# An antibody Fv against a PepSY domain: reading the interface

Our starting design is an antibody Fv that sits across the strands of a PepSY domain-containing protein from Alphaproteobacteria. The structures and outcomes we'll discuss all come from computation, so please take them as predictions rather than laboratory results.

Here is the target: MRKFALIALMAFATPALAEDVTMDSILGTTMQEVQASLTAMGYEVRKAEMEDGMIEVYFVRDGKMGEVYVNPQTGVVTKLELKS

And here is the starting design: VH: EVKLHQSGAELVNPGASVKISCKAPGYNFTYTYIEWVKQRPGHGLEWIGEINTFYGSTNYNEKFKDKATFTADTSSNTAYMQLSSLTSDDSAVYYCAKGIFRYWGQGTTVTVSS VL: DIELTQSPSSMYASLGERVTITCKASQDIIGFLNWFQQKPGKSPKTLIYHSSNLADGVPSRFSGSGSGQDYSLIISSLEFEDMGIYYCLQEYSIPYTFGGGTKLELK

Modelled complex:
């Protein structure tokens, strides 16, 4: 009696996708890129707008809100506030 | 400093429509939310809804979905709220606000004659 | 809809007194709670956004705190110019909703 064995090609756990946004983060230069970067880090984007020439995004993760400002010329975080 | 300027007071007949404008400085209008708020004595503050000025997408409070219509014109940096089929219950002060309610307009008084 | 219950609905306080106004949400709003001051005949003025952030140009005697369902606005030492009506607003879920207001009068 032949048994067909499906060989699992991967036995590795996927690396944790959640990472912390920091003042050193580079998130992107457009609204779409910045929101996508935060989503990829495990944040839920709540609201995003242009404020005084910066990309400003409000987000939530693990029941905690945060706010980030990003320079659209460089993609660099210029302000970060995380609620504890 | 961002300042929101609203159109002047309106005295209108029942059944008519009115259109209120809300103008912001140009660079702060291109991608934001304009919030609309109603205030009557004895009824406090009520959120009417919002418009995203870049996408033109809207969220209406269900209470006002058949009363209010929002538009935005990025070429003039102006958002608009039209109120239709006016009744005495629509007599109020109407405010616009920007973003997370960070900045407020001066208010527009609408009086529906009886 | 998320209900916001402000307490007290009105109060008298003396100059220099510490004043606390509370806002209780009907569910967890994760700090998406704003505070406004309105003086007679004027538009609302933003004092605190997202629970604890002091808005530009607002005196440092104003502060906000809270999390979950329970939020407070604090005036550390009451000034004459602080008389008016204070409102909270939740910006967590549409429709956004305001508290009923707290009228602050000089004793």
């Amino acid at each position: 009696m032949r048994k067909f064995a499906l060989i699992a090609l991967m036995a590795f756990a996927t690396p944790a996708l959640a990472e912390d946004v920091t003042m050193d983060s580079i998130l992107g230069t457009t609204m779409q890129e910045v929101q996508a970067s935060l989503t990829a880090m495990g944040y839920e984007v709540r609201k995003a707008e242009m404020e005084d020439g910066m990309i400003e995004v409000y987000f939530v993760r693990d029941g905690k809100m945060g706010e980030v400002y990003v320079n659209p010329q460089t993609g660099v975080v210029t302000k970060l506030e995380l609620k504890s | 400093e961002v300042k929101l300027h609203q159109s002047g007071a309106e005295l209108v007949n029942p059944g008519a429509s009115v259109k209120i404008s809300c103008k912001a400085p140009g660079y702060n209008f291109t991608y934001t939310y304009i919030e609309w708020v109603k205030q009557r004595p004895g009824h406090g503050l009520e959120w009417i809804g919002e418009i995203n000025t870049f996408y033109g997408s809207t969220n209406y409070n269900e209470k006002f979905k058949d009363k209010a219509t929002f538009t935005a014109d990025t070429s003039s940096n102006t958002a608009y709220m039209q109120l239709s089929s006016l009744t005495s219950d629509d007599s109020a002060v109407y405010y616009c606000a920007k973003g997370i309610f960070r900045y407020w307009g001066q208010g527009t008084t609408v009086t529906v004659s009886s | 809809d998320i209900e916001l219950t402000q307490s007290p609905s009105s109060m008298y306080a003396s100059l220099g007194e510490r004043v606390t106004i509370t806002c209780k949400a009907s569910q967890d709003i994760i700090g998406f709670l704003n505070w406004f001051q309105q003086k007679p005949g004027k538009s609302p003025k933003t004092l605190i956004y997202h629970s604890s952030n002091l808005a530009d140009g607002v005196p440092s005697r104003f502060s906000g705190s809270g999390s979950g369902q329970d939020y407070s606005l604090i005036i550390s030492s009451l000034e004459f110019e602080d008389m008016g009506i204070y409102y909270c607003l939740q910006e967590y879920s549409i429709p956004y909703t305001f508290g009923g207001g707290t009228k602050l009068e000089l004793k």

Numbering runs sequentially along each chain, not by an antibody scheme. Binder residues carry the label heavy or light, and all others belong to the target.

Let's begin with the charges. The target's K47 forms salt bridges with heavy E35, heavy E50 and light E91, while heavy Y33 rests against it. Nearby, the charges reverse: heavy K98 pairs with the target's E49 and E51, and heavy R102 with its E56.

Around these pairs, heavy Y31 lies against the target's M31 and M50, and heavy I100 against its Y58. Light F32 covers the target's R46, V60 and M65, and light CDR-L2 reaches its K83. We'll compare each mutant with the template, meaning the best design so far.

## The loops over the central strands

We start with heavy I100M, heavy R102I and light F32R, and this mutant ranks far worse. The model cannot place it reliably on the target, so we can only reason from the old contacts. Isoleucine cannot reproduce heavy R102's salt bridge to E56 or its hydrogen bond to Y58, and light R32 would bring a positive charge close to the target's R46. Either could be costly.

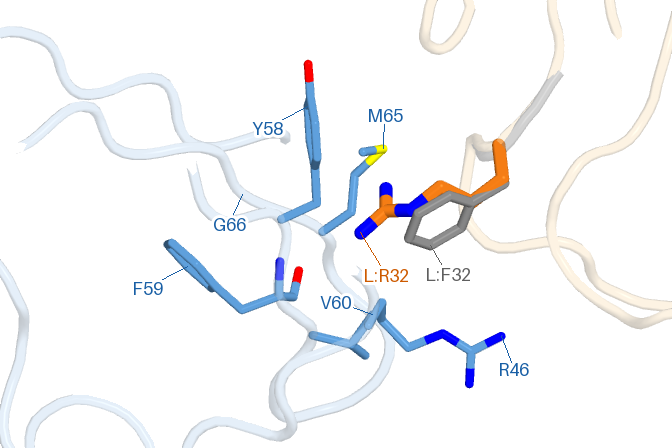
Light F32R overlaid on the template's pose near target R46, V60 and M65, with the old side chain gray, the new one orange and the target's residues blue. The close-ups each come from a single predicted structure, whose polar contacts are dashed; the text follows the consensus of the predictions, so the two can differ.

With heavy T32S, heavy R102S and light G31N, we get a far poorer predicted binder, again without a dependable pose. Serine keeps the hydroxyl that heavy T32 offers the target's E49, but it has neither the charge nor the reach of heavy R102. That arginine is a plausible suspect, although the mutations aren't tested separately.

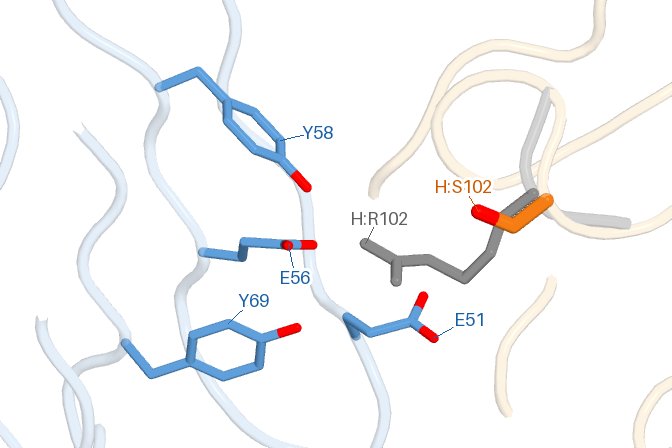
Heavy R102S overlaid on the template's pose, with target E51, E56, Y58 and Y69.

Next come heavy Y31F, light G31I and light E91M. The mutant is predicted to bind far more weakly, and its position is uncertain. Heavy F31 keeps an aromatic ring, but light M91 gives up a salt bridge to the target's K47. Light I31 also adds bulk where glycine only grazes the target's M65.

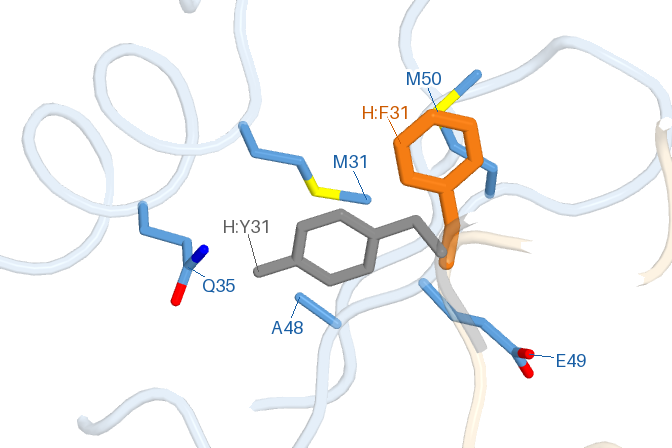
Heavy Y31F placed on the template's pose beside target M31, A48, E49 and M50.

Combining heavy Y33P, light I30V and light S93E also ranks far worse, with no convincing placement. Proline removes the ring lying against the target's K47 and may distort CDR-H1. Light V30 trims a side chain touching G63 and K64, and light E93 adds charge near R46. We can't divide the blame, and the starting design remains our template.

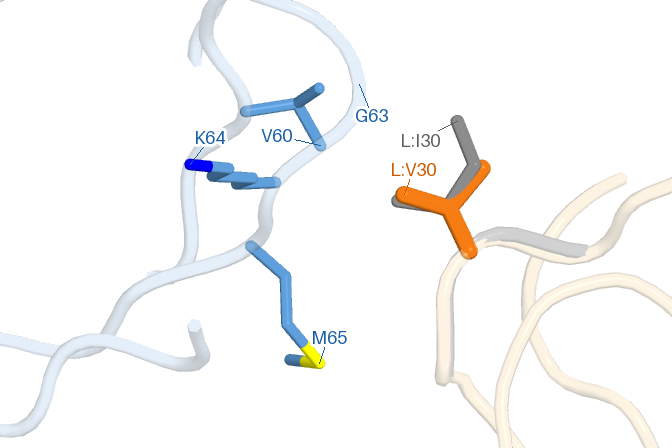
Light I30V overlaid on the template's pose near target V60, G63, K64 and M65.

## The light chain side, from R46 to K83

Now take heavy I100A, light N53D and light Y92W: this mutant ranks better. Heavy A100 still touches the target's Y58, so that contact doesn't require a large side chain. Light W92 keeps the backbone hydrogen bond and packing with R46, and its larger ring also reaches V60. Light D53 turns a glancing contact with K83 into a salt bridge, though it sits near the like charges of E67 and E81.

Elsewhere, heavy R102 gains a hydrogen bond to Y69, light Y96 gains one to K47, and heavy Y103 settles against E51, while heavy K98 loses its bridge to E49. The gains presumably outweigh the costs, and all three mutations enter the template.

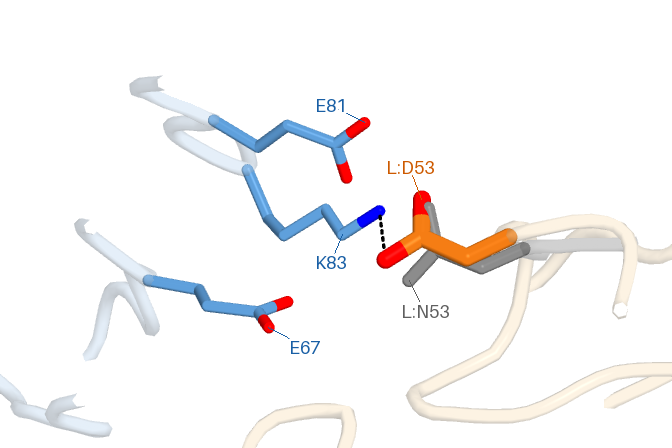
Light N53D with target E67, E81 and K83.

On that template, heavy Y31S, light G31E and light Y96F give a far poorer predicted binder that finds no reliable pose. Phenylalanine lacks the hydroxyl for light Y96's new bond to the target's K47. Heavy S31 offers less surface to M31 and M50, and light E31 puts a charge beside the nonpolar M65. Any of these might contribute.

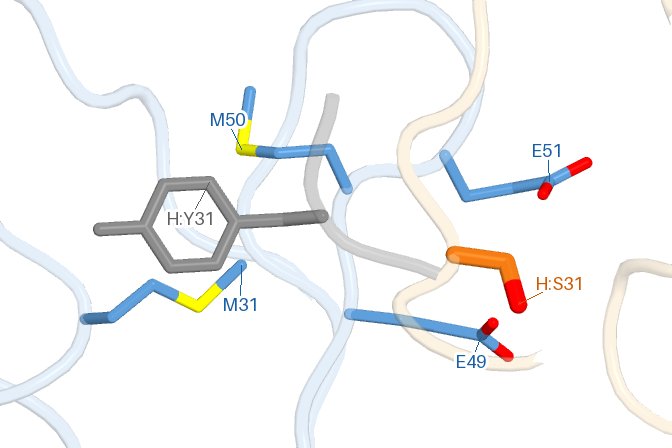
Heavy Y31S overlaid on the template's pose, with target M31, E49, M50 and E51.

The pair light G31S and light S52D is predicted to bind more tightly. Light S31 now rests against the target's M65, which glycine hardly reached. Light D52 upgrades a hydrogen bond with K83 to a salt bridge, despite having E81 close by. That lysine now has an aspartate partner at both light 52 and light 53. Either mutation may be responsible, and we keep both.

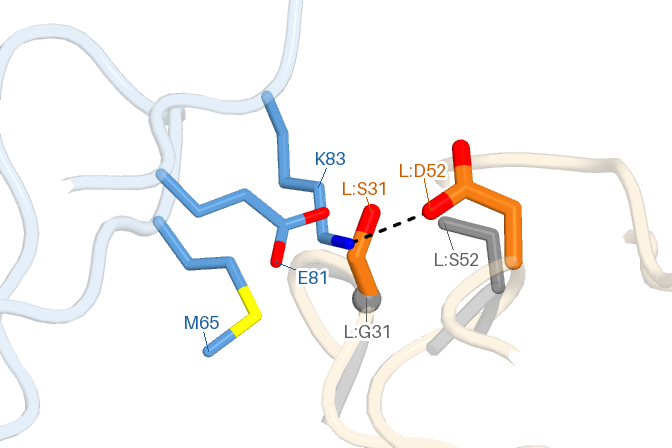
Light S52D and light G31S with target M65, E81 and K83.

What about light D52E with light D53G? This mutant ranks worse. Both positions lose their salt bridges and only brush the target's K83. The nearby like charges cease to be a problem, but apparently that doesn't compensate. Notice that glutamate keeps the charge and still misses the bridge, which suggests that side-chain length matters here.

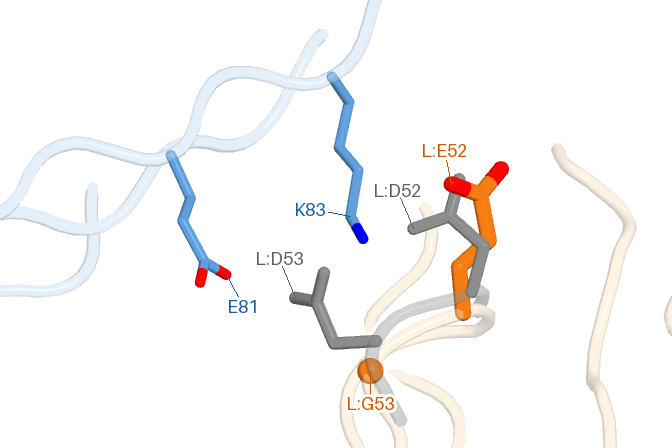
Light D53G and light D52E beside target E81 and K83.

Light F32Y together with the framework mutation light Y49W is a poorer predicted binder. Light Y32 covers the same target residues as phenylalanine, R46, V60 and M65, with no new hydrogen bond. Light W49 presses against Y58 and E67, where tyrosine only skimmed E67 and K79. So there is more packing, and the contacts don't explain the decline.

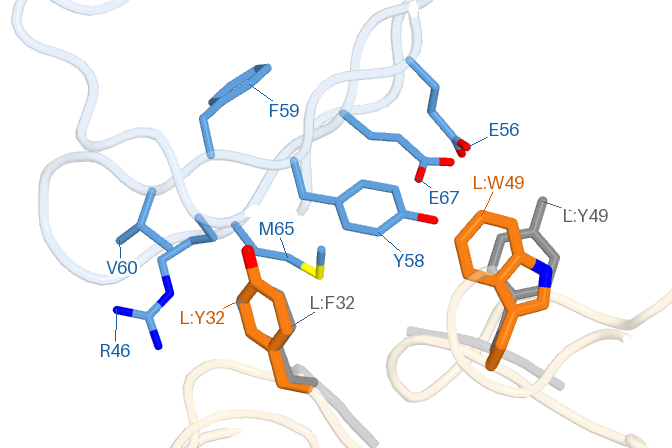
Light F32Y and light Y49W among target R46, Y58, V60, M65 and E67.

## Around K47 and the hydrophobic patch

Heavy Y31K, light I30A and light Y96R together rank far worse, and the model offers no trustworthy pose. Light R96 would replace a hydrogen-bond partner of the target's K47 with a like charge. Light A30 would shrink a side chain spanning V60, G63, K64 and M65, and heavy K31 would set a charge beside M31 and M50.

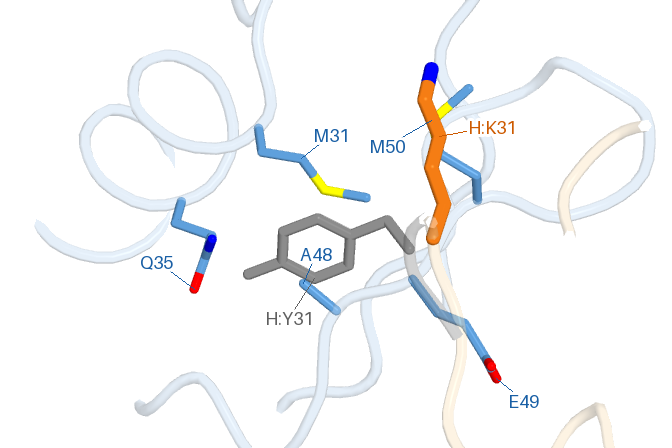
Heavy Y31K placed on the template's pose near target M31, A48, E49 and M50.

When we combine heavy E50Y, light S31E and light F32Q, the mutant is predicted to bind far more weakly. Its placement is unresolved, but we can see what is removed: an acid paired with the target's K47, and the ring covering V60 and M65. Glutamate and glutamine are probably poor company for that hydrophobic patch.

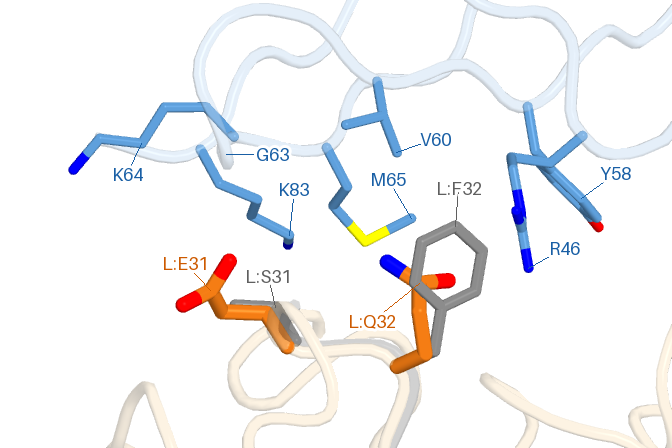
Light F32Q and light S31E overlaid on the template's pose near target R46, V60 and M65.

Light D52P, light W92N and light Y96W make a far poorer predicted binder, and here we do have a pose to inspect. Light P52 loses the salt bridge to the target's K83, and light W96 loses the hydrogen bond to K47. Light N92 keeps the backbone bond to R46 and adds another hydrogen bond, but gives up the packing on R46 and V60. New bonds from heavy Y33 to E49 and from light Y49 to E56 and Y58 evidently don't make up the difference.

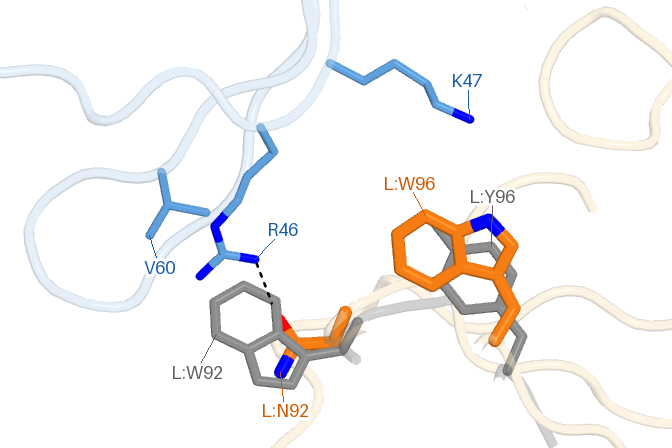
Light W92N and light Y96W with target R46, K47 and V60.

## CDR-H1, CDR-H3 and the neighboring light loops

The mutant carrying heavy T32L, heavy K98P and light D52N ranks far worse and cannot be positioned with confidence. Each mutation removes a polar feature: the hydroxyl bonded to the target's E49, the positive charge paired with E51, and the negative charge paired with K83. Proline may also reshape the base of CDR-H3.

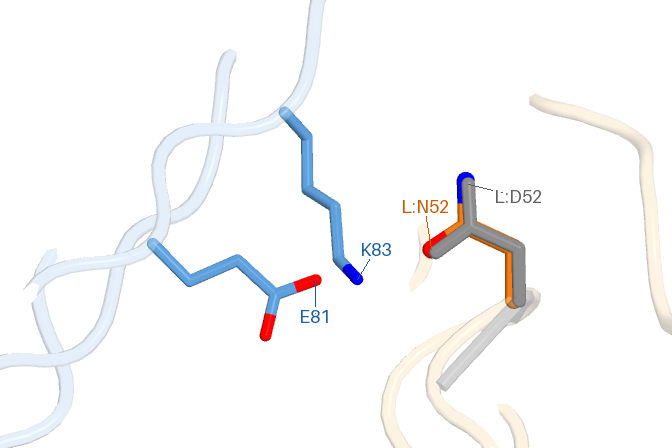
Light D52N overlaid on the template's pose beside target E81 and K83.

With heavy T32R and heavy G99W, the design is predicted to bind more weakly. Locally it looks attractive. Heavy R32 trades the hydrogen bond to the target's E49 for a salt bridge to E51 and a bond to the backbone of M50, while heavy W99 lies against K47 and Y58. But heavy R102 loses its bond to Y69, and heavy Y103 its bond to E51. The added bulk may be displacing CDR-H3.

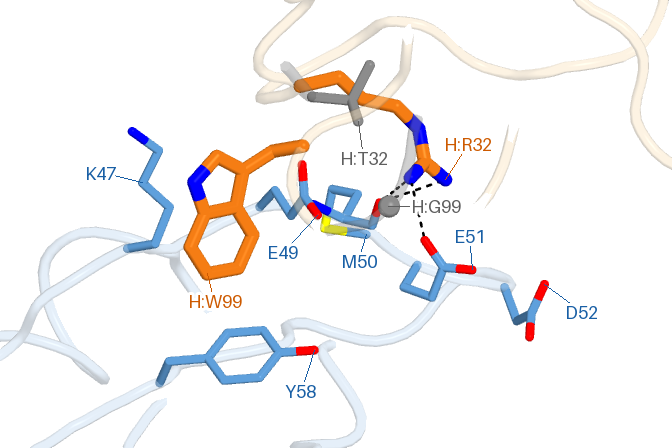
Heavy T32R and heavy G99W with target K47, E49, M50, E51 and Y58.

Light I30V plus light A55M ranks better. Light V30 keeps its contacts with the target's V60, G63 and K64 but loses M65, and neither alanine nor methionine at light 55 touches the target consistently. The contacts don't account for this gain. We do learn that light I30V, seen earlier in a far worse mutant, is acceptable in this setting. Both mutations join the template.

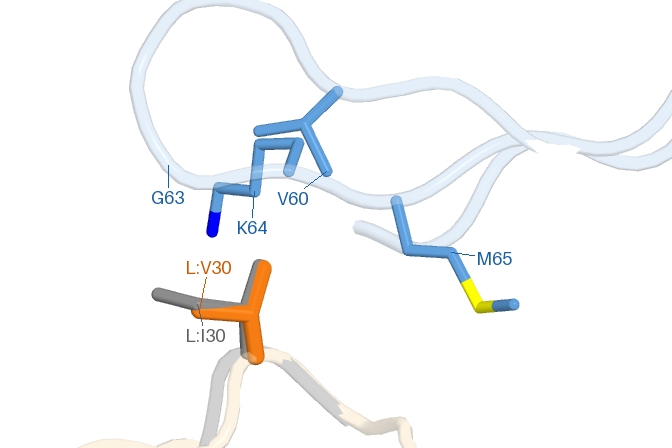
Light I30V with target V60, G63, K64 and M65.

Then we have heavy Y31P, heavy R102M and light V30I, a far poorer predicted binder with no settled pose. Light I30 served in earlier templates, so suspicion falls on the heavy chain. Proline could disturb the backbone pairing with the target's M50. Methionine cannot replace heavy R102's salt bridges, now to E49 and E56, or its hydrogen bonds to Y58 and Y69.

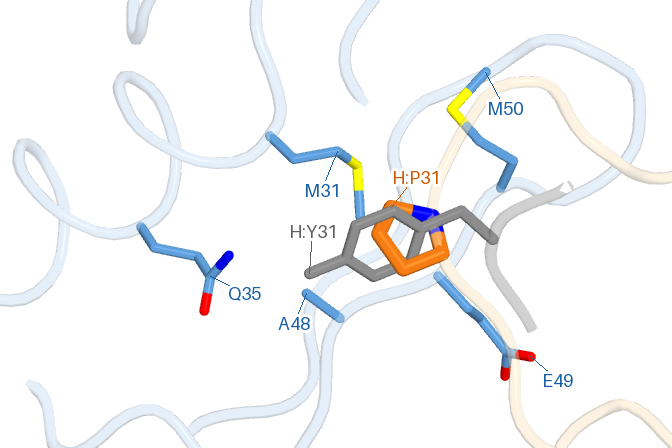
Heavy Y31P overlaid on the template's pose near target M31, A48, E49 and M50.

Heavy F29L, heavy Y31N and heavy N52Q give a mutant predicted to bind more tightly. Heavy N31 no longer packs against the target's A48 and E49, yet it keeps M31, M50 and the backbone hydrogen bond to M50. So the ring is dispensable, and its loss alone may not explain the earlier results at this position. Heavy L29 makes no lasting target contact, heavy Q52 just grazes A48, and heavy Y33 gains a backbone hydrogen bond to E49. Perhaps CDR-H1 sits more comfortably, though no single mutation can take the credit. We keep all three.

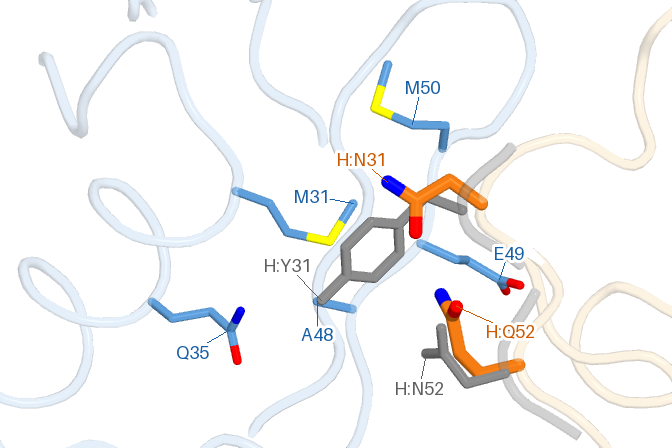
Heavy Y31N and heavy N52Q with target M31, A48, E49 and M50.

## The interface as a whole

That mutant is our best design overall. It ranks far better than the start, and its interface is predicted with confidence. It carries heavy F29L, Y31N, N52Q and I100A, along with light I30V, G31S, S52D, N53D, A55M and Y92W.

Here is its sequence: VH: EVKLHQSGAELVNPGASVKISCKAPGYNLTNTYIEWVKQRPGHGLEWIGEIQTFYGSTNYNEKFKDKATFTADTSSNTAYMQLSSLTSDDSAVYYCAKGAFRYWGQGTTVTVSS VL: DIELTQSPSSMYASLGERVTITCKASQDIVSFLNWFQQKPGKSPKTLIYHSDDLMDGVPSRFSGSGSGQDYSLIISSLEFEDMGIYYCLQEWSIPYTFGGGTKLELK

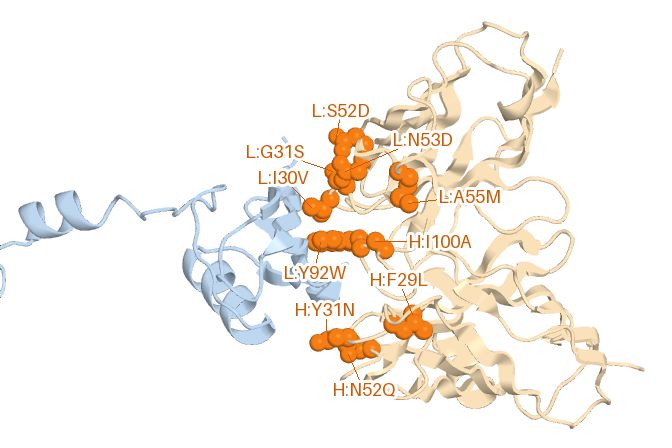
The whole final complex, with the target pale blue, the binder pale orange and the side chains that differ from the start as orange spheres.

So what does this target want? Our mutations come in groups, so the lessons are inferences. The predictions favor matching its charges. The target's K47 takes acids at heavy 35, heavy 50 and light 91, plus tyrosines at heavy 33 and light 96. Its E51 and E56 take heavy K98 and heavy R102, with the arginine also bonding to Y58 and Y69. Its K83 suits aspartates at light 52 and 53.

For packing, the predictions favor light F32 and light W92 over the target's R46, V60 and M65 patch, with modest side chains at light 30, light 31 and heavy 100. Along the target's E49 and M50, they favor heavy T32's hydroxyl and a CDR-H1 that keeps its backbone hydrogen bonds, with asparagine sufficient at heavy 31.

They disfavor designs that remove those charge partners, put charges against the hydrophobic patch or introduce proline into the contacting loops. And be wary of extra bulk at heavy 32, heavy 99 or light 49, where new contacts come with weaker predicted binding.